The starting design was a nanobody modelled against NrdH-redoxin from Bacillales. Every structure and every change in binding described here came from computation, not experiment.

Target sequence: MKPSVKIYTISTCSDCHQAKRYFKEHQIDFIEYNCEDNPEYAEEVLRLTGMQTVPTIVIDDQVFVGFADNFKEITALLG

Starting nanobody: QVQLVESGGGLVQAGDSLRVSCAGSGFISSFDYVGWFRQAPGKEREFVASINSGGITFYADSVRGRFTISRDNAESMMYLQMNSLKPEDTAVYYCAAWRLIPRPSGTVTLKFYWGQGTQVTVSS

Computed backbone of the complex, before any changes:
Amino acid sequence: MKPSVKIYTISTCSDCHQAKRYFKEHQIDFIEYNCEDNPEYAEEVLRLTGMQTVPTIVIDDQVFVGFADNFKEITALLG
Amino acid sequence: QVQLVESGGGLVQAGDSLRVSCAGSGFISSFDYVGWFRQAPGKEREFVASINSGGITFYADSVRGRFTISRDNAESMMYLQMNSLKPEDTAVYYCAAWRLIPRPSGTVTLKFYWGQGTQVTVSS
């Protein structure tokens, strides 16, 4: 069963672009929540993590702040 | 220090129009985004509208077509024109401004600044 992948982003975030590139290259379906277009997503990130930092990546019930900083753990889950 | 002050709230009837205003202590145009949120009693604060530095606007579905956000850089003001008001629009309306703060890791933090709110009450 494929994991649920959600990513909270902004358009100028280089780590966000790296995460999305990885997902696309590995054919991983994901839902993108752009915090610039709807700031309620930034409030959701705050509730999830205690911070308003992107990317925030949610894989099933696990939450990661940053893609590069969590690369090993994220790729192990998506596998 | 950034200070945002809302004004123009009040009591109106359903179907009426009202304009709320936000004044900044500095230039509102120095922020990446400015916008409006609202909070009704017993509910979470919700997004209403925003305008970015390039003039692109965004609206919550519940207000699209009825509300218009604008700004006047010469006067350092932001406005929310609210038309066809409904009792469901009753809330404290908050002006907000925020900046995007890039981090060395390539992540970005959103830094928000909030006003104190202005009450809008729409009676049926």

Numbering runs sequentially along each chain, without an antibody scheme. Edited residues always belong to the binder, and the partners they touch to the target.

The binder's CDR3 lay along the target, with Gly106, Val108 and Leu110 making backbone-to-backbone hydrogen bonds to target Asp15, Val54 and Gln52, respectively. Its framework met a target helix, where Phe47 rested on Pro39 and Glu40, while binder Glu44 and Arg45 formed salt bridges with Arg47 and Glu43. This design was the first incumbent, the best so far, on which candidates were built and against which they were compared.

The first candidate combined Gly106→Leu and Thr107→Asp. The glycine had bonded to the backbone of Asp15, and the threonine had packed on Asp15, Val54 and Pro55. Swapped into the incumbent, the pair severely impaired predicted binding. No reliable pose emerged. Leucine may have crowded the close backbone approach, and aspartate may have been repelled by Asp15.

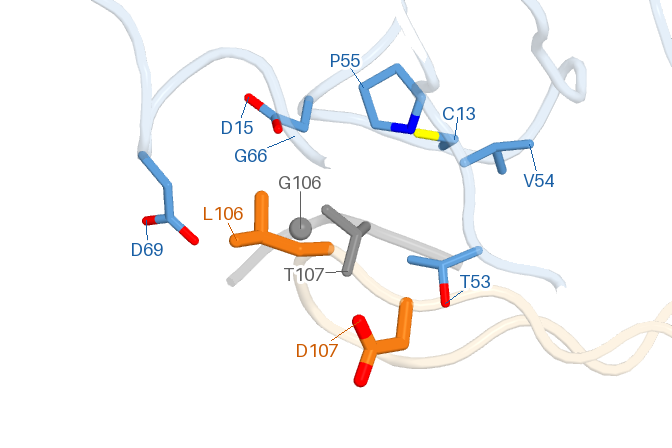
Thr107→Asp and Gly106→Leu near target Asp15, Val54 and Pro55, with old side chains gray, new ones orange and target residues blue. Throughout, dashed lines are the polar contacts of just the one model drawn; the discussion ignores those that don't recur across predictions.

Next came Val108→Ile, Thr109→Arg and Leu110→Arg. Val108 had packed on Ile10 and Cys13, Thr109 had hydrogen-bonded to Thr53, and Leu110 had paired with the backbone of Gln52. Against the incumbent, this candidate likely lost heavily on binding. It could not be placed with confidence, perhaps because a closely fitted strand could not take so much added bulk and charge.

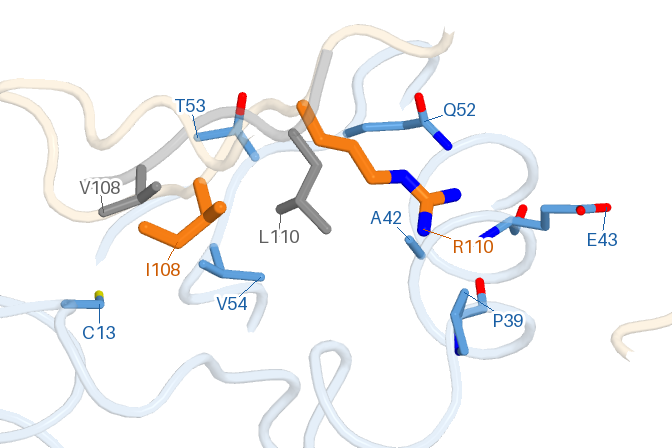
Val108→Ile and Leu110→Arg laid onto the earlier design's pose, near target Cys13, Ala42 and Val54.

Phe58→Asn, Leu100→Lys and Thr109→His replaced residues that touched Asp37, Ile10 and Thr53, respectively. Introducing them was predicted to lower binding. Lys100 kept Ile10 and added a salt bridge to Glu36, but binder Tyr33 lost its hydrogen bond to that same glutamate. Asn58 only grazed the target, and His109 leaned on Gln52 without bonding to Thr53. The new charge pair apparently did not repay these losses.

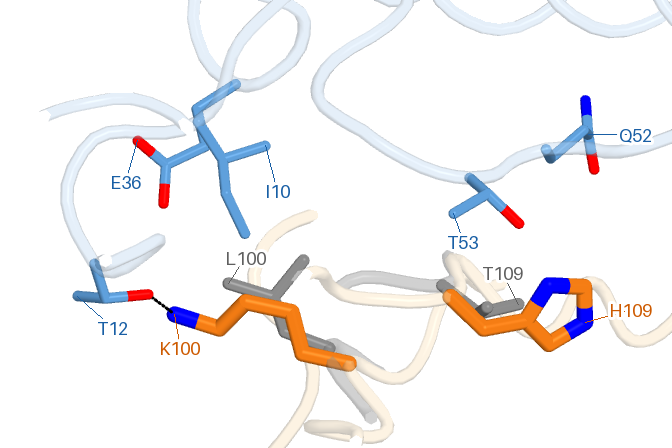
Leu100→Lys and Thr109→His beside target Ile10, Glu36, Gln52 and Thr53.

Another candidate carried Phe58→Tyr, Leu100→Thr, Val108→Phe and Thr109→Ser, at positions facing Asp37, Ile10, Cys13 and Thr53. In this variant, predicted recognition of the target was much poorer. The model found no dependable arrangement. A ring in valine's place against Ile10 and Cys13 was a plausible cause, though the edits could not be separated.

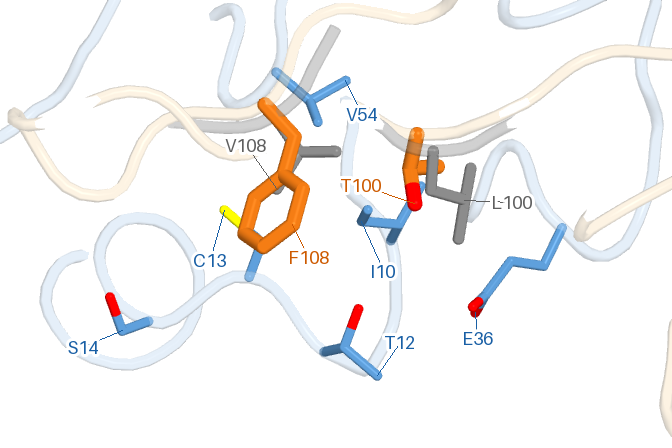
Val108→Phe and Leu100→Thr near target Ile10, Cys13 and Val54.

Phe58→Val, Ser105→Val and Phe112→Leu exchanged a ring on Asp37, a serine brushing Asp15 and Asp69, and a ring on Ala42 and Gln52. Following these edits, the modelled complex showed impaired binding. Val58 hardly reached Asp37, Val105 added nothing, and Leu112 kept only Gln52. The salt bridge from binder Arg45 to Glu43 also disappeared. The smaller side chains probably covered less surface than the rings had.

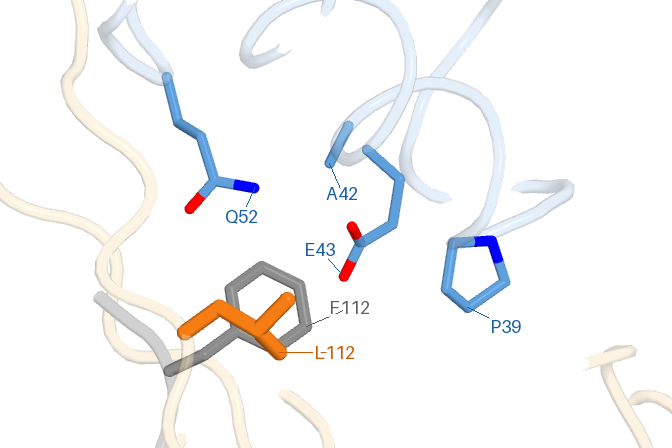
Phe112→Leu with target Ala42, Glu43 and Gln52.

Leu100→Phe, Thr109→Ser and Leu110→Ile altered the packing on Ile10, the hydrogen bond to Thr53 and the residue paired with Gln52. The candidate's predicted binding was judged about equivalent to the incumbent's, which stayed in place. Phe100 added packing on Glu36, and Ile110 reached Cys35 and Ala42, but the bonds to Thr53 and from binder Tyr33 to Glu36 faded. Gains and losses seemed to cancel.

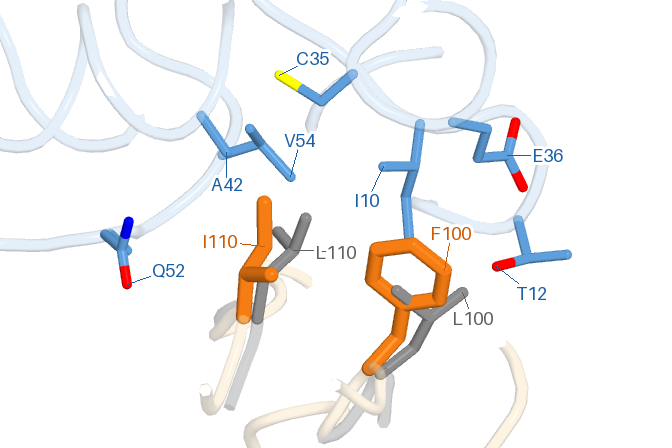
Leu110→Ile and Leu100→Phe among target Ile10, Cys35, Glu36 and Ala42.

Leu100→Ile, Thr107→Ser and Leu110→Phe followed. Leu100 had rested on Ile10 and Thr107 on Asp15, Val54 and Pro55, while Leu110 had offered mainly its backbone. Placed in the incumbent, the edits weakened computed binding. Phe110 spread across Ile10, Cys35, Ala42, Gln52 and Val54, and Ile100 held Ile10, but Ser107 merely skimmed its neighbours. Losing threonine's methyl group may have cost more than the ring supplied.

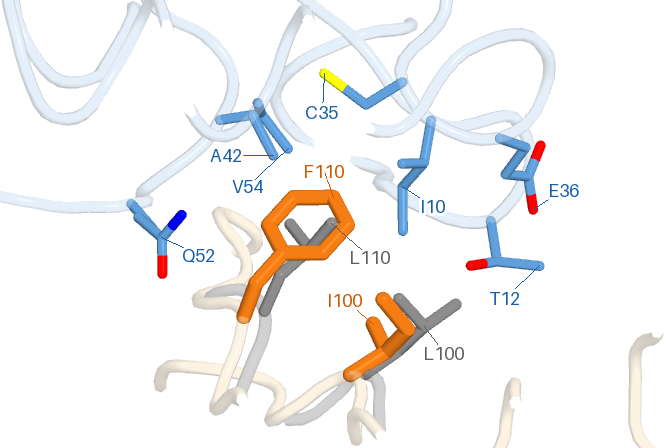
Leu110→Phe and Leu100→Ile near target Ile10, Cys35, Ala42 and Val54.

Ser53→Arg, Arg99→Asp, Pro102→Gly and Lys111→Tyr all changed binder residues with no lasting target contact. Against the incumbent, the candidate was expected to lose by a wide margin. It had no trustworthy pose, which the contacts did not explain. One possibility was that trading rigid proline for flexible glycine loosened CDR3.

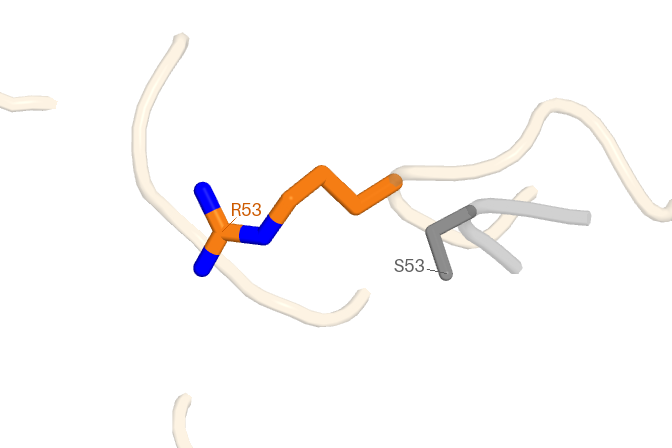
Ser53→Arg on the binder, with no target residue close enough to draw.

Arg99→Asp was then paired with Thr109→Ser and Leu110→Phe. Arg99 had stayed off the target, Thr109 had bonded to Thr53, and Leu110 to the backbone of Gln52. Introducing these edits was predicted to raise binding, and the candidate became the incumbent. Phe110 kept the backbone bond and packed on Ile10, Cys35, Ala42 and Gln52. Ser109 held Thr53, Asp99 made no steady contact, and binder Tyr33 drew away from Glu36. A ring covering this largely nonpolar patch, with Thr107 now left intact, was the likeliest explanation, although no edit was isolated.

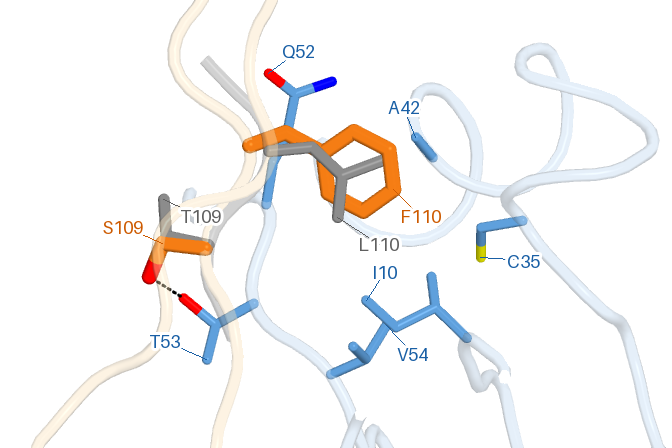
Leu110→Phe and Thr109→Ser with target Ile10, Cys35, Ala42 and Thr53.

On this background came Tyr33→Pro, Leu100→Thr and Gly106→Ser. Tyr33 had been grazing Glu36, Leu100 packing on Ile10, and Gly106 bonding to the backbones of Ser14 and Asp15. In this variant, modelled recognition was far poorer. Pro33 packed on Glu36, Thr100 kept Ile10, and Ser106 hydrogen-bonded to Asp15, but the backbone pairing at 106 was gone. Binder Thr107 also left Asp15 and Pro55, suggesting that even a small side chain at 106 displaced the loop.

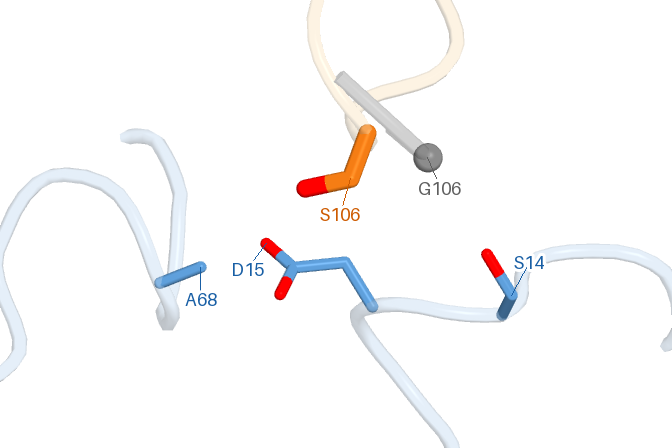
Gly106→Ser beside target Ser14, Asp15 and Ala68.

Tyr33→His, Phe58→Tyr, Ser109→Ala and Phe110→Pro changed residues lying near Glu36, on Asp37 and Asn38, at Thr53, and across the nonpolar patch, respectively. Following the edits, computed binding fell sharply. No convincing pose remained. Proline lacks both the aromatic ring and a backbone NH, and alanine has no hydroxyl for Thr53, so the strand had probably lost its hold.

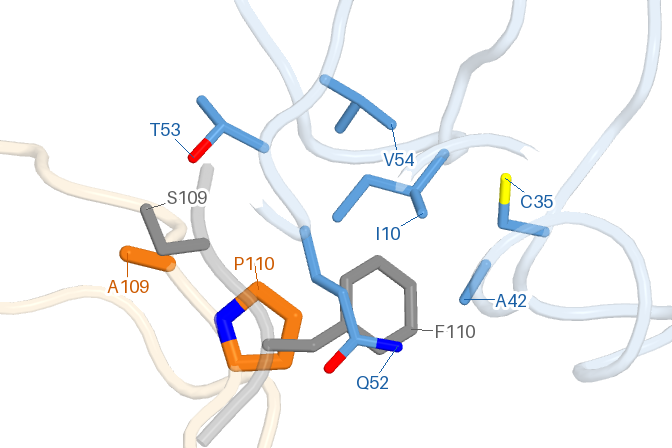
Phe110→Pro and Ser109→Ala laid onto the earlier design's pose, near target Ile10, Gln52 and Thr53.

Arg103→Gly and Ser109→His replaced an arginine with no steady partner and the serine bonded to Thr53. Predicted binding was judged roughly equivalent, so neither edit was kept. His109 bonded to both Thr53 and the backbone of Gln52, and binder Ser105 gained a bond to Asp69, while Thr107 slipped off Val54. Extra flexibility from Gly103 may have offset the new bonds.

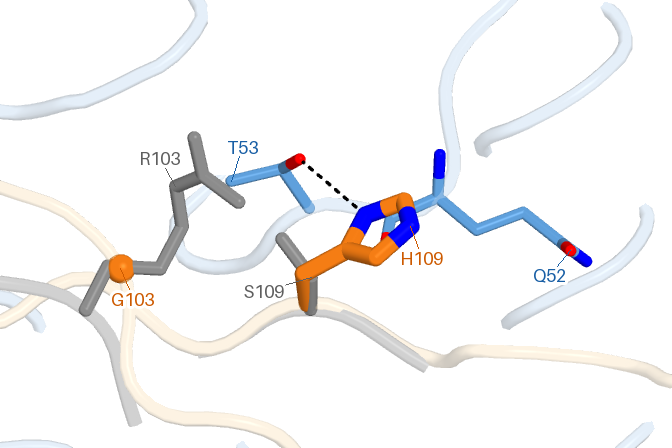
Ser109→His and Arg103→Gly, with target Gln52 and Thr53.

Trp98→Ile and Thr107→His removed a large ring from Pro39 and a compact side chain from Asp15, Thr53, Val54 and Pro55. Swapped into the incumbent, they greatly impaired predicted binding. The pose became uncertain. Isoleucine may have left Pro39 uncovered, or histidine may have been too large for threonine's niche.

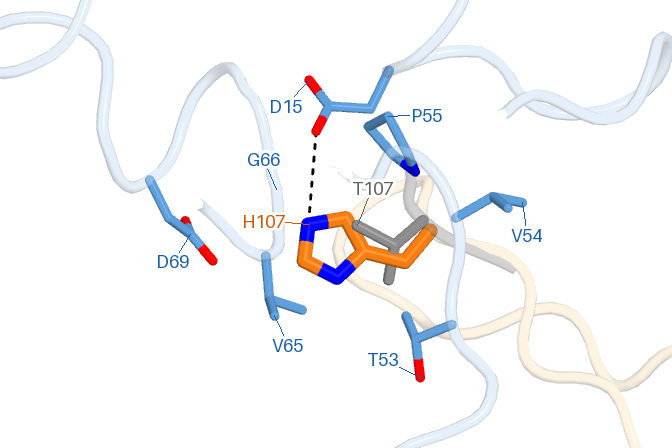
Thr107→His among target Asp15, Thr53, Val54 and Pro55.

Ser109→His, at the Thr53 contact, was next combined with Ile28→Leu, a CDR1 position without a steady target partner. Against the incumbent, this candidate likely won on binding, and it took over. His109 again bonded to Thr53 and the Gln52 backbone, and binder Phe110 extended onto Val54. Histidine's ring can both donate and accept hydrogen bonds, which plausibly suited this spot. Leu28 stayed clear of the target, but given the earlier tie, an indirect contribution could not be excluded.

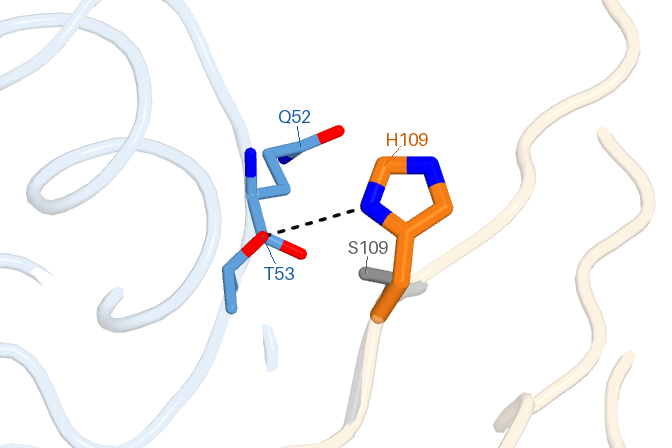
Ser109→His beside target Gln52 and Thr53.

Leu28→Ile, Val34→Ile, His109→Thr and Phe110→Leu changed two residues away from the target, along with the histidine bridging Gln52 and Thr53 and the ring on the nonpolar patch. Introducing them was predicted to reduce binding. Thr109 bonded only to Thr53, and Leu110 touched only Gln52. This partial return to the starting sequence supported the value of His109 and Phe110 without separating them.

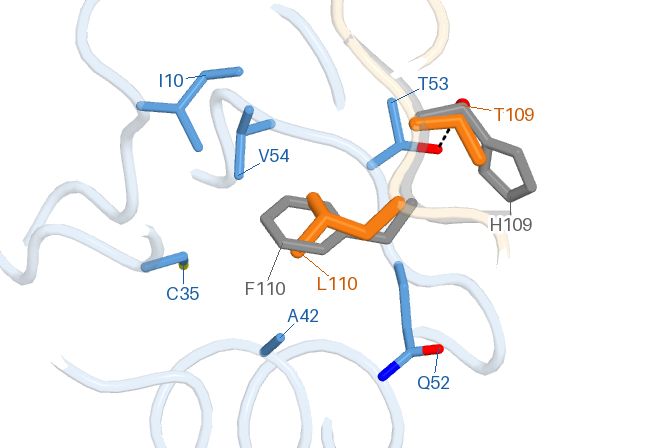
Phe110→Leu and His109→Thr near target Ile10, Cys35, Gln52 and Thr53.

Ser53→Arg, Thr57→Leu, Ser105→Ala and Phe112→Tyr came together. The two CDR2 residues had no steady contacts, Ser105 brushed Asp15 and Asp69, and Phe112 packed on Gln52. In this variant, predicted recognition was better, making it the incumbent. Tyr112 still packed on Gln52 and no new contact appeared, so the contacts left the gain unexplained. With Arg53 and Asp99 both now accepted, Pro102→Gly and Lys111→Tyr became the likelier causes of the earlier loss involving all four.

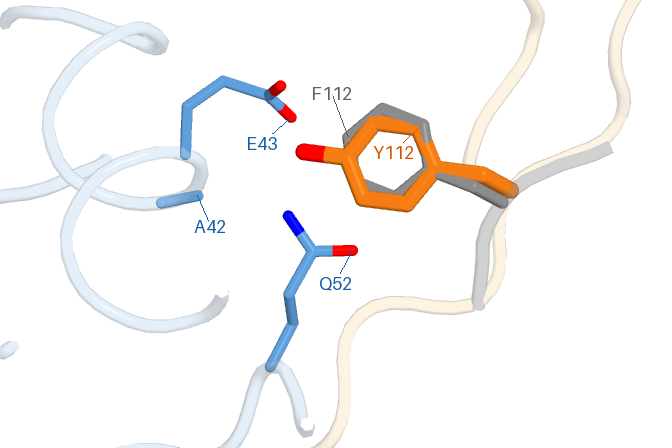
Phe112→Tyr with target Ala42, Glu43 and Gln52.

Leu100→Ile, Val108→Ile and Tyr112→Glu altered residues packing on Ile10, on Ile10 and Cys13, and on Gln52, respectively. Following these edits, the complex showed much weaker predicted binding. It had no well-defined pose. Glutamate replaced a ring with negative charge near target Glu43, and enlarging Val108 may again have caused crowding.

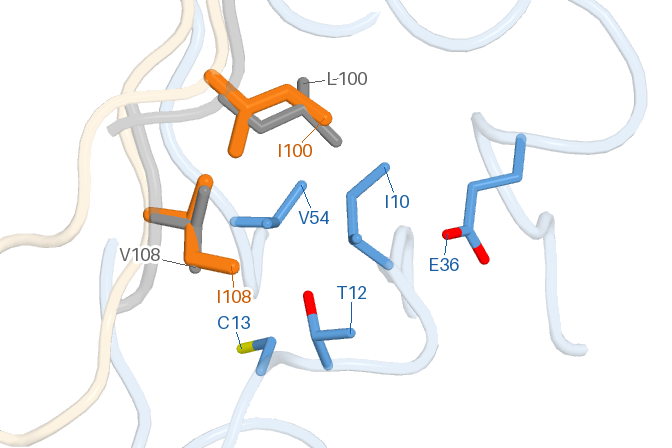
Val108→Ile and Leu100→Ile near target Ile10, Cys13 and Val54.

The best design overall carried Ile28→Leu, Ser53→Arg, Thr57→Leu, Arg99→Asp, Ser105→Ala, Thr109→His, Leu110→Phe and Phe112→Tyr. It was predicted to bind far better than the start, with a confidently modelled interface.

Final nanobody: QVQLVESGGGLVQAGDSLRVSCAGSGFLSSFDYVGWFRQAPGKEREFVASINRGGILFYADSVRGRFTISRDNAESMMYLQMNSLKPEDTAVYYCAAWDLIPRPAGTVHFKYYWGQGTQVTVSS

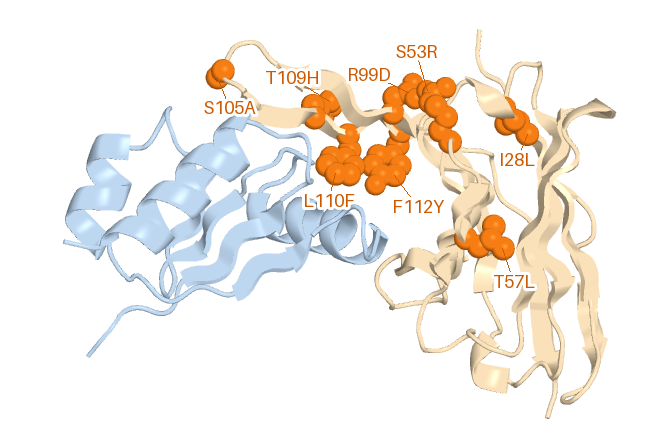
The whole final complex, with the target pale blue, the binder pale orange and side chains that differ from the start as orange spheres.

For this target, the predictions favored a CDR3 strand paired backbone to backbone with Ser14, Asp15, Val54 and Gln52. Along it, the binder did best with glycine at 106, threonine at 107 against Pro55, and valine at 108 against Ile10 and Cys13. Every candidate that changed one of these lost, although always alongside other edits. The room for improvement appeared to lie just beyond, with histidine at 109 bonding to Gln52 and Thr53, and phenylalanine at 110 covering Ile10, Cys35, Ala42 and Val54.

Around that strand, the models preferred aromatic residues at 58, 98 and 112, facing Asp37, Pro39 and Gln52, and leucine or perhaps phenylalanine at 100 on Ile10. The framework contacts of Phe37, Arg45 and Phe47 with the helix bearing Glu40 and Glu43 persisted in the best design, but were never tested by editing. The predictions argued against added bulk at 106 to 108, proline or arginine at 110, acidic residues near target Asp15 or Glu43, and giving up packing for a single new polar contact.